Researcher: The target is a carboxypeptidase regulatory-like domain-containing protein from Bacteroidota, and the binder is a nanobody.

Target sequence: MRLLLALTSLFLIFSCTGFSQSKTFTFKGQVHSYGENLKGAKIEVLEAGNLIYETTTSGSGKFSFDLQSEREYTVEISKEELQTKIIWIKTKHTEELEFKVPVFDFDVYLKKEKNTPYDELLEIPVTLIKYNPEKKAFYMDKTYEDAIANKEQRIKDNTLQIRR

Starting nanobody: QVQLQESGGGLVQAGGSLRLSCTASGRTFSYFDMGWFRQAPGKDREFVAAIDGDGSTTDNAGSVKGRFTISRDNAKNTVYLQMNSLKPEDTAVYYCAAGFPVELSTSYWYQYWGQGTQVTVSS

The predicted pose of the binder on its target:
């Protein structure tokens, strides 16, 4: 009897500390292609390469999902015959969020795949979404976007020189 | 998705050498910048070495400069860390990372990580 009570007390203490970290954030938006809302686009959310959530967009092209704080995710947005987009999301923040973080709303535009020699770029996240403690909100990181755009341009230039 | 797998860790005497390998799955290895990071118990993860996609640029942490050499073989989708003159202070879990970092030495910008391989250097 005394040993079982000690085990339950230790387990309760451990459980309480665990739950203090369970904050979530909401991400939503629409998928478009060529001026139209895109129904049936697949949304796959992965953590460390493991699929943790998936859905498809409705007739309005809308999607929504919740992500836990203090983690990293990739979101793959795809449709047959269209170029897949990958989005990198970091939910790291200070643990003492005593305010409601706004829902992050973003649009995704998919275009036809061109079967180019640099299709490998499809495995690279094109956007990084992260938390800004000064604005108390998520945002798209411009520094990452510029770095990726520059790398993409160099790869395209080198590939076209080789495969003319 | 890109997956990374480290190998080559183990126990080695001070002054000895080890070579770590990291093999990537997927088709885009030659476009990724690759880094090695390490984490000792109770410490933050720290930068060890990095190499850009075509292998033309490398960077090493000051604590390992002259002892550790990073290299890559894009035909084998593999990056290597040759560790010479090992010290007990090099004992850590070593992680391979891949991405397009804004700065090669900054772990924040690497999106894909391996599970790690233990390196233990005995005195």
């Amino acid at each position: 009897m005394r040993l079982l009570l000690a085990l339950t007390s230790l387990f309760l203490i451990f459980s309480c500390t665990g739950f203090s970290q369970s904050k979530t954030f909401t991400f939503k938006g629409q998928v478009h292609s060529y001026g139209e809302n895109l129904k049936g686009a697949k949304i796959e959310v992965l953590e460390a390469g493991n699929l943790i959530y998936e859905t498809t967009t409705s007739g309005s092209g809308k999607f929504s999902f919740d992500l836990q704080s203090e983690r990293e995710y990739t979101v793959e947005i795809s449709k047959e015959e269209l170029q897949t987009k990958i989005i990198w999301i970091k939910t790291k923040h200070t643990e003492e969020l005593e305010f409601k973080v706004p829902v992050f709303d973003f649009d995704v535009y998919l275009k036809k795949e061109k079967n180019t020699p640099y299709d490998e770029l499809l495995e690279i996240p094109v956007t990084l979404i992260k938390y800004n403690p000064e604005k108390k909100a998520f945002y798209m990181d411009k520094t990452y976007e510029d770095a990726i755009a520059n790398k993409e341009q160099r790869i395209k230039d080198n590939t076209l020189q080789i495969r003319r | 998705q890109v997956q990374l797998q480290e190998s080559g860790g183990g126990l080695v005497q001070a002054g000895g050498s080890l070579r770590l390998s990291c093999t990537a799955s997927g088709r885009t290895f030659s476009y990724f910048d690759m880094g090695w990071f390490r984490q000792a118990p109770g410490k933050d993860r720290e930068f060890v070495a990095a190499i850009d996609g075509d292998g033309s640029t490398t960077d090493n942490a000051g604590s390992v400069k002259g002892r550790f050499t990073i290299s890559r073989d894009n035909a084998k989708n593999t990056v290597y860390l040759q560790m010479n003159s090992l010290k007990p202070e090099d004992t850590a879990v070593y992680y391979c990372a891949a991405g397009f970092p804004v700065e090669l030495s900054t772990s924040y910008w690497y999106q894909y990580w391996g599970q790690g391989t233990q390196v233990t250097v005995s005195s």

How does this design sit on the target?

Modeller: Its CDR1 lies against an acidic target loop carrying Glu120 and Glu123. CDR3 covers a largely hydrophobic surface that includes target Trp88, Ile124, Pro125 and a helix bearing Thr143, Tyr144 and Ile148. Numbering is sequential along each chain, with no antibody scheme. All structures and outcomes here are computed predictions, plausible but not confirmed by measurement.

Researcher: Gln111 in CDR3 rests against target Trp88 and Pro125. What does Q111A do?

Modeller: That candidate scores far above the starting design and becomes the reference. Alanine keeps both contacts, although binder Arg27 leaves target Glu120. A methyl group probably fits against these two rings more easily than a long, polar side chain.

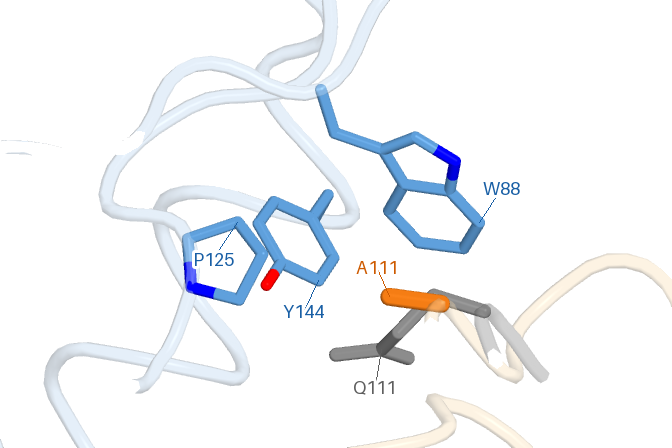
Q111A beside target Trp88, Pro125 and Tyr144, with the old side chain in gray, the new one in orange and target residues in blue. Dashes in these pictures mark polar contacts in a single prediction; a bond that most other predictions lack is treated as absent in the text.

Researcher: Binder Trp109 lies against target Leu128, Thr143 and Tyr144. How does W109Q fare?

Modeller: It is far inferior by the score, so tryptophan stays. The nanobody can no longer be placed reliably, which suggests that the broad indole ring is an anchor glutamine cannot replace.

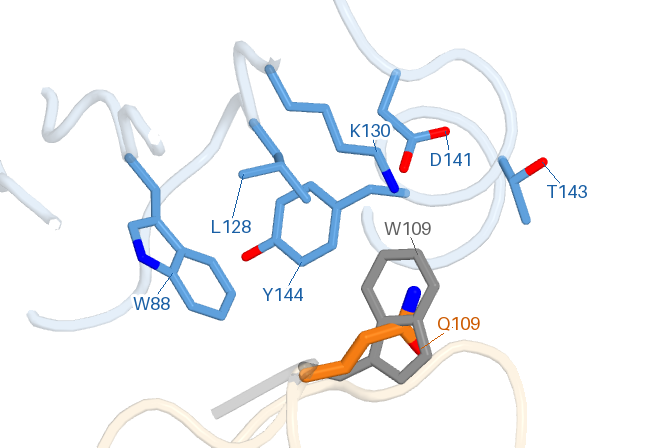
W109Q among target Leu128, Asp141, Thr143 and Tyr144.

Researcher: In CDR1, Thr28 touches target Glu120. What about T28R?

Modeller: It scores about level with the reference and is not kept. Arginine only grazes target Thr116, Pro117 and Glu120. It forms no salt bridge, which may be why a positive charge near this acidic loop adds nothing.

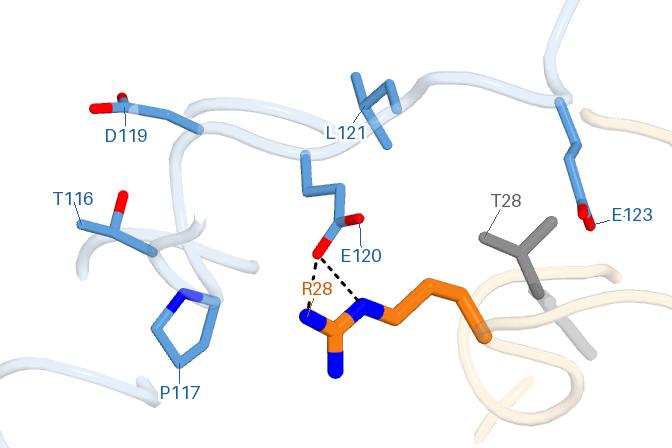
T28R near target Thr116, Pro117, Glu120 and Glu123.

Researcher: And F32R, where the binder's phenylalanine sits against target Glu123 and Ile124?

Modeller: The score is essentially unchanged, and Phe32 remains. Arginine keeps the Ile124 contact and forms a salt bridge with Glu123. Binder Arg27 also pairs with target Glu113, and binder Tyr112 reaches target Ile124. These gains may merely offset the loss of the ring's packing.

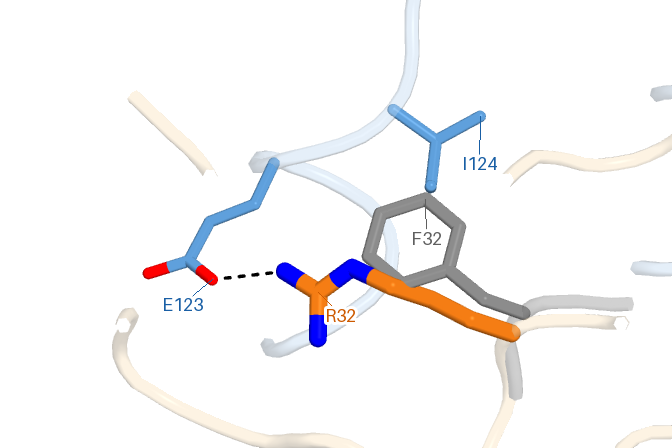
F32R next to target Glu123 and Ile124.

Researcher: Binder Arg27 leans on target Glu123. What happens with R27F?

Modeller: This one scores far below the reference and is dropped. Phenylalanine finds no lasting contact, and binder Tyr31 loses its hold on target Pro117, Glu120 and Leu121. A wholly nonpolar ring seems poorly suited to this acidic surface, and may unsettle the rest of CDR1.

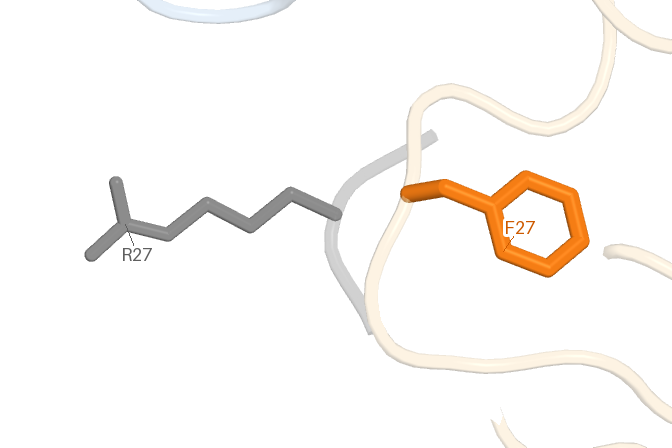
R27F, with the old binder laid onto the new pose and no target residue near enough to draw.

Researcher: Binder Ala111 touches target Trp88 and Pro125. How does A111M compare?

Modeller: By the score it is far inferior, so alanine stays. Methionine keeps both contacts and adds target Tyr144, while binder Arg27 pairs with target Glu120. However, binder Phe32 leaves target Ile124, and binder Tyr112 loses target Glu123 and Pro125. Since glutamine also trails alanine, I infer that room is limited here and extra bulk displaces the neighbours.

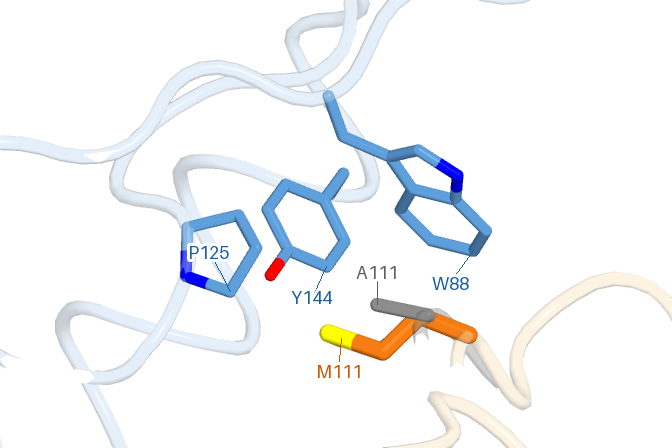
A111M beside target Trp88, Pro125 and Tyr144.

Researcher: Tyr108 in CDR3 lies against target Lys90, hydrogen-bonds to it through the binder backbone, and also bonds to target Lys130. What does Y108E give?

Modeller: It scores above the reference and is carried forward with Q111A. Glutamate retains only the backbone bond to Lys90, so direct contacts don't explain the gain. A negative charge may suit the nearby lysines, though no salt bridge appears.

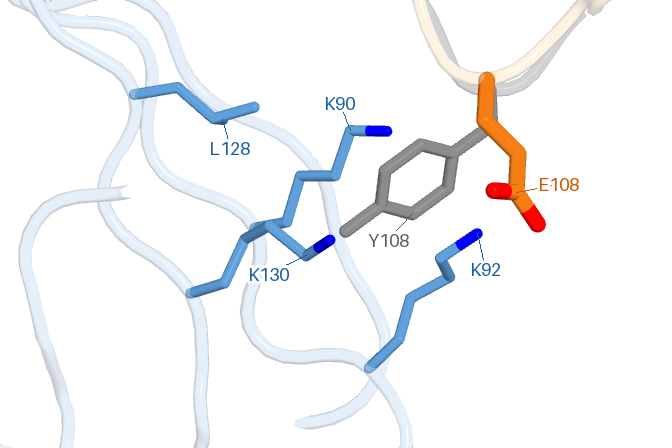
Y108E with target Lys90, Lys92, Leu128 and Lys130.

Researcher: Binder Tyr112 rests on target Pro125 and hydrogen-bonds to the backbone of target Glu123. What about Y112T?

Modeller: The candidate is inferior by the score and is set aside. Threonine loses both contacts and only brushes target Ile124. The binder's N-terminus rearranges, gaining hydrogen bonds to target Glu76 and Glu123, but these apparently cannot make up for the missing ring.

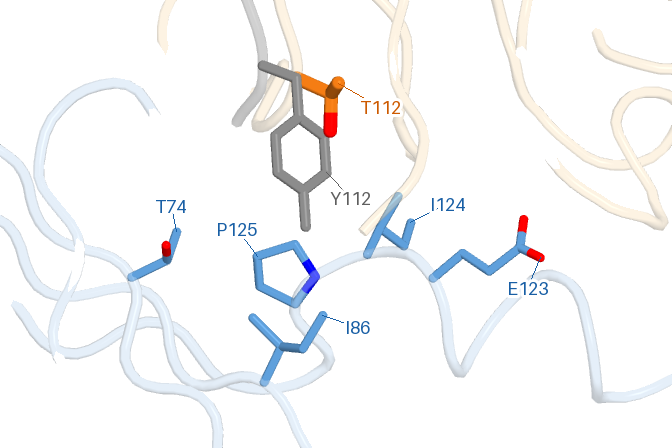
Y112T near target Glu123, Ile124 and Pro125.

Researcher: In the current reference, binder Arg27 makes a salt bridge and a backbone hydrogen bond to target Glu123. How does R27H do?

Modeller: It roughly ties with the reference, which keeps arginine. Histidine makes only faint contact with target Glu120 and Glu123, and binder Pro101 loses a backbone bond to target Lys151. The salt bridge thus looks dispensable. Histidine's polarity may be why it is tolerated where phenylalanine is not.

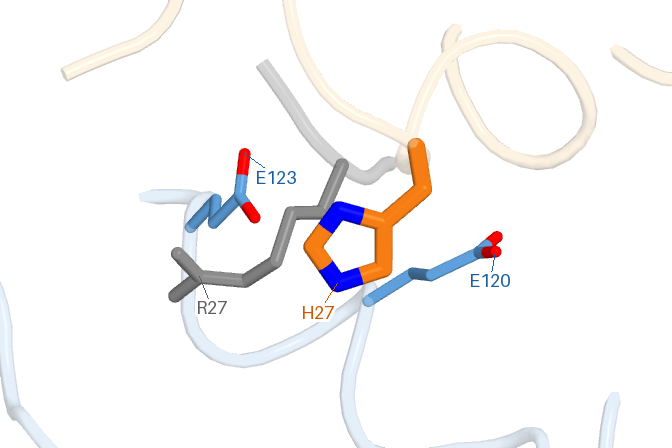
R27H beside target Glu120 and Glu123.

Researcher: Tyr31 in CDR1 contacts target Glu120, Leu121 and Ile155, and hydrogen-bonds to the backbone of target Pro117. What follows from Y31N?

Modeller: Y31N is superior by the score and joins the reference. Asparagine hydrogen-bonds to the target backbone at Asp119, Glu120 and Leu122, and sits against Glu120 and Ile124. Binder Thr28 shifts to bond with the backbone of target Leu122, while binder Asp33 loses its salt bridge to target Lys151. The short amide, able to both donate and accept hydrogen bonds, probably matches the loop's exposed backbone.

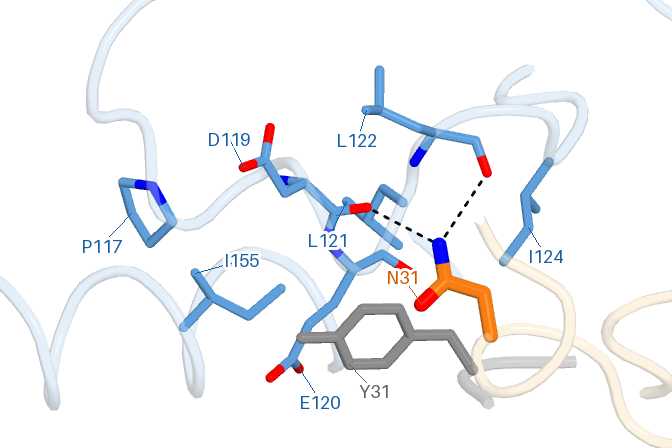
Y31N with target Pro117, Asp119, Glu120, Leu122 and Ile124.

Researcher: With binder Asn31 bonded to that stretch of backbone, what does N31K do?

Modeller: It scores below the reference, so asparagine stays. Lysine touches only target Leu121, and binder Thr28 slips from target Leu122 back to Glu120 and Glu123. Hydrogen-bond geometry appears to matter more here than complementary charge.

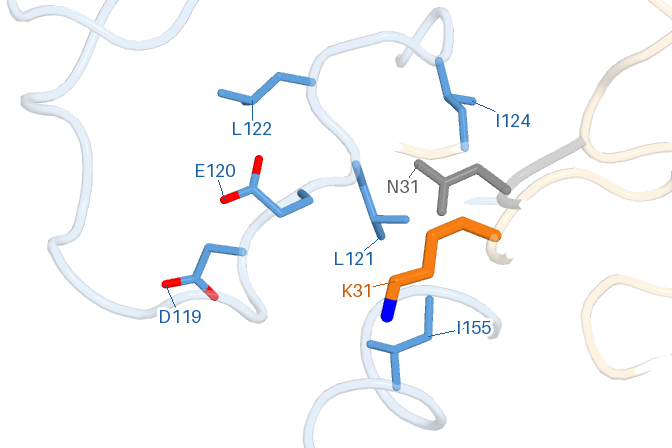
N31K beside target Asp119, Glu120, Leu121 and Leu122.

Researcher: Binder Tyr112 still meets target Pro125 and the Glu123 backbone. How about Y112P?

Modeller: That substitution scores far below the reference and is discarded. No dependable binding pose emerges. Proline removes the aromatic ring and constrains the backbone, and either change could disturb the end of CDR3.

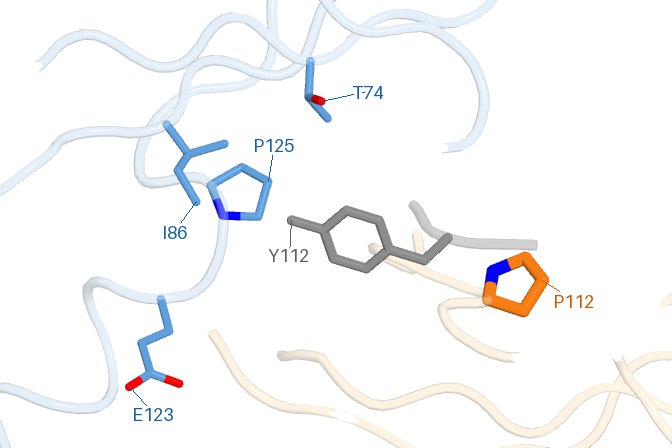
Y112P among target Thr74, Ile86, Glu123 and Pro125.

Researcher: Val102 in CDR3 touches Thr143 on the target helix. What is the result of V102I?

Modeller: It is far inferior by the score, and valine is retained. Isoleucine reaches target Ala147 as well as Thr143, but binder Thr28 loses its contacts with target Leu122. Perhaps the extra carbon nudges the nanobody enough to loosen CDR1.

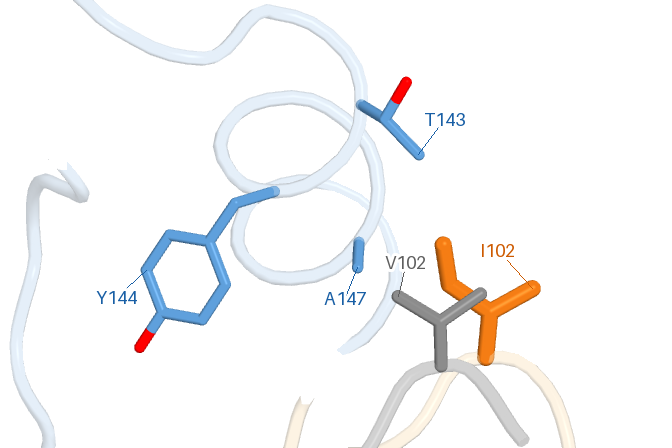
V102I next to target Thr143, Tyr144 and Ala147.

Researcher: Binder Tyr110 makes only glancing contact with target Trp88. What happens with Y110T?

Modeller: The candidate scores far below the reference and is not adopted. Threonine settles against target Trp88 and Tyr144, and the pose shifts. Salt bridges form to target Lys90 and Lys151, but binder Gln1 loses target Leu46, and binder Val2 and Arg27 lose contacts with target Glu123. Tyrosine may support the shape of CDR3, and through it the nanobody's orientation.

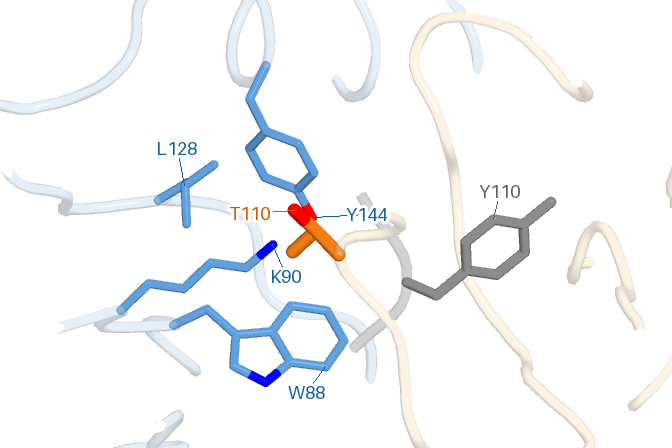
Y110T near target Trp88, Lys90 and Tyr144, with the old binder laid onto the new pose.

Researcher: And Y110R, replacing that same tyrosine at the edge of target Trp88?

Modeller: It too is far inferior by the score, leaving Tyr110 in place. The nanobody's placement becomes uncertain, so there are no new contacts to interpret. That neither a small polar residue nor a long charged one serves is consistent with a structural role for the ring.

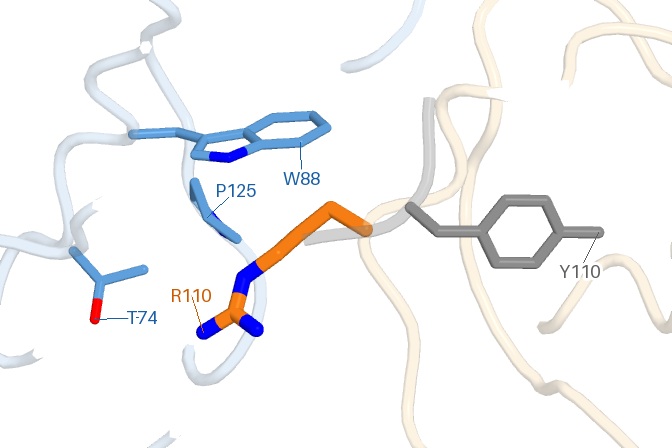
Y110R with target Thr74, Trp88 and Pro125.

Researcher: What about Y112F, given the binder tyrosine's contact with target Pro125 and its bond to the Glu123 backbone?

Modeller: It scores above the reference and is kept. Phenylalanine stays on Pro125 and adds target Thr74. The hydrogen bond disappears, as does binder Val2's contact with target Glu123. Taken with threonine and proline, this suggests that the aromatic ring is what counts, and that it sits better without the hydroxyl.

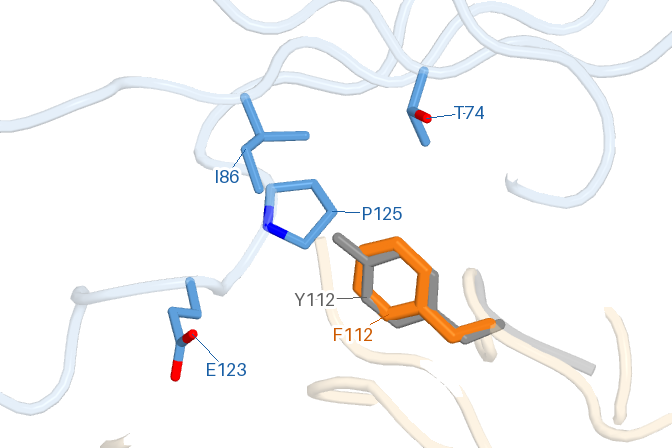
Y112F among target Thr74, Ile86, Glu123 and Pro125.

Researcher: Binder Trp109 now contacts target Leu128, Asp141, Thr143 and Tyr144. How does W109K fare?

Modeller: It scores far below the reference, so tryptophan remains. As with glutamine, no trustworthy pose is found. Lysine could in principle pair with Asp141, but this patch seems to need a broad, flat side chain.

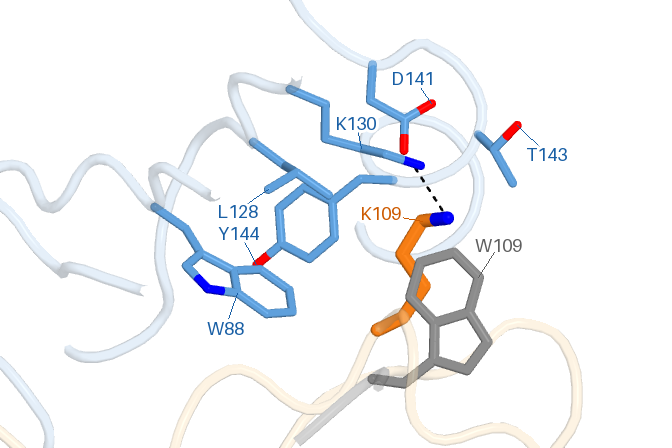
W109K beside target Leu128, Asp141, Thr143 and Tyr144.

Researcher: Which design is best overall?

Modeller: The one carrying Y31N+Y108E+Q111A+Y112F. It scores far above the starting nanobody, and its interface is predicted with confidence.

Final sequence: QVQLQESGGGLVQAGGSLRLSCTASGRTFSNFDMGWFRQAPGKDREFVAAIDGDGSTTDNAGSVKGRFTISRDNAKNTVYLQMNSLKPEDTAVYYCAAGFPVELSTSEWYAFWGQGTQVTVSS

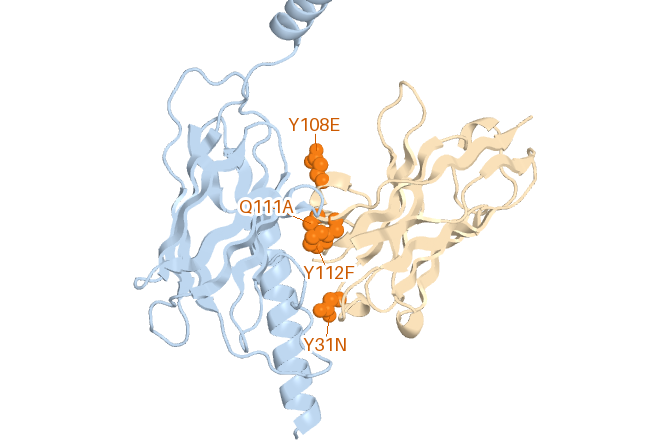
The whole final complex, with the target in pale blue, the binder in pale orange and the side chains changed from the start as orange spheres.

Researcher: What does this target want from a binder?

Modeller: The predictions favor a closely fitted, largely hydrophobic CDR3. That means tryptophan at 109 against target Leu128 and Tyr144, a small alanine at 111 against target Trp88 and Pro125, and phenylalanine at 112 against target Thr74 and Pro125. They also favor valine at 102, tyrosine at 110 despite its slight contact, and glutamate at 108 near the target's lysines. Binder Phe100 lies on target Ile124, Ile148 and Lys151, though no candidate tests it.

In CDR1, they favor hydrogen bonds from Asn31 and Thr28 to the backbone of the target's acidic loop, with a polar residue at 27. Adding positive charge at binder position 28, 31 or 32 brings no predicted gain. The changes to avoid, by these predictions, are extra bulk at 102 or 111, phenylalanine at 27, and loss of the aromatic ring at 109, 110 or 112.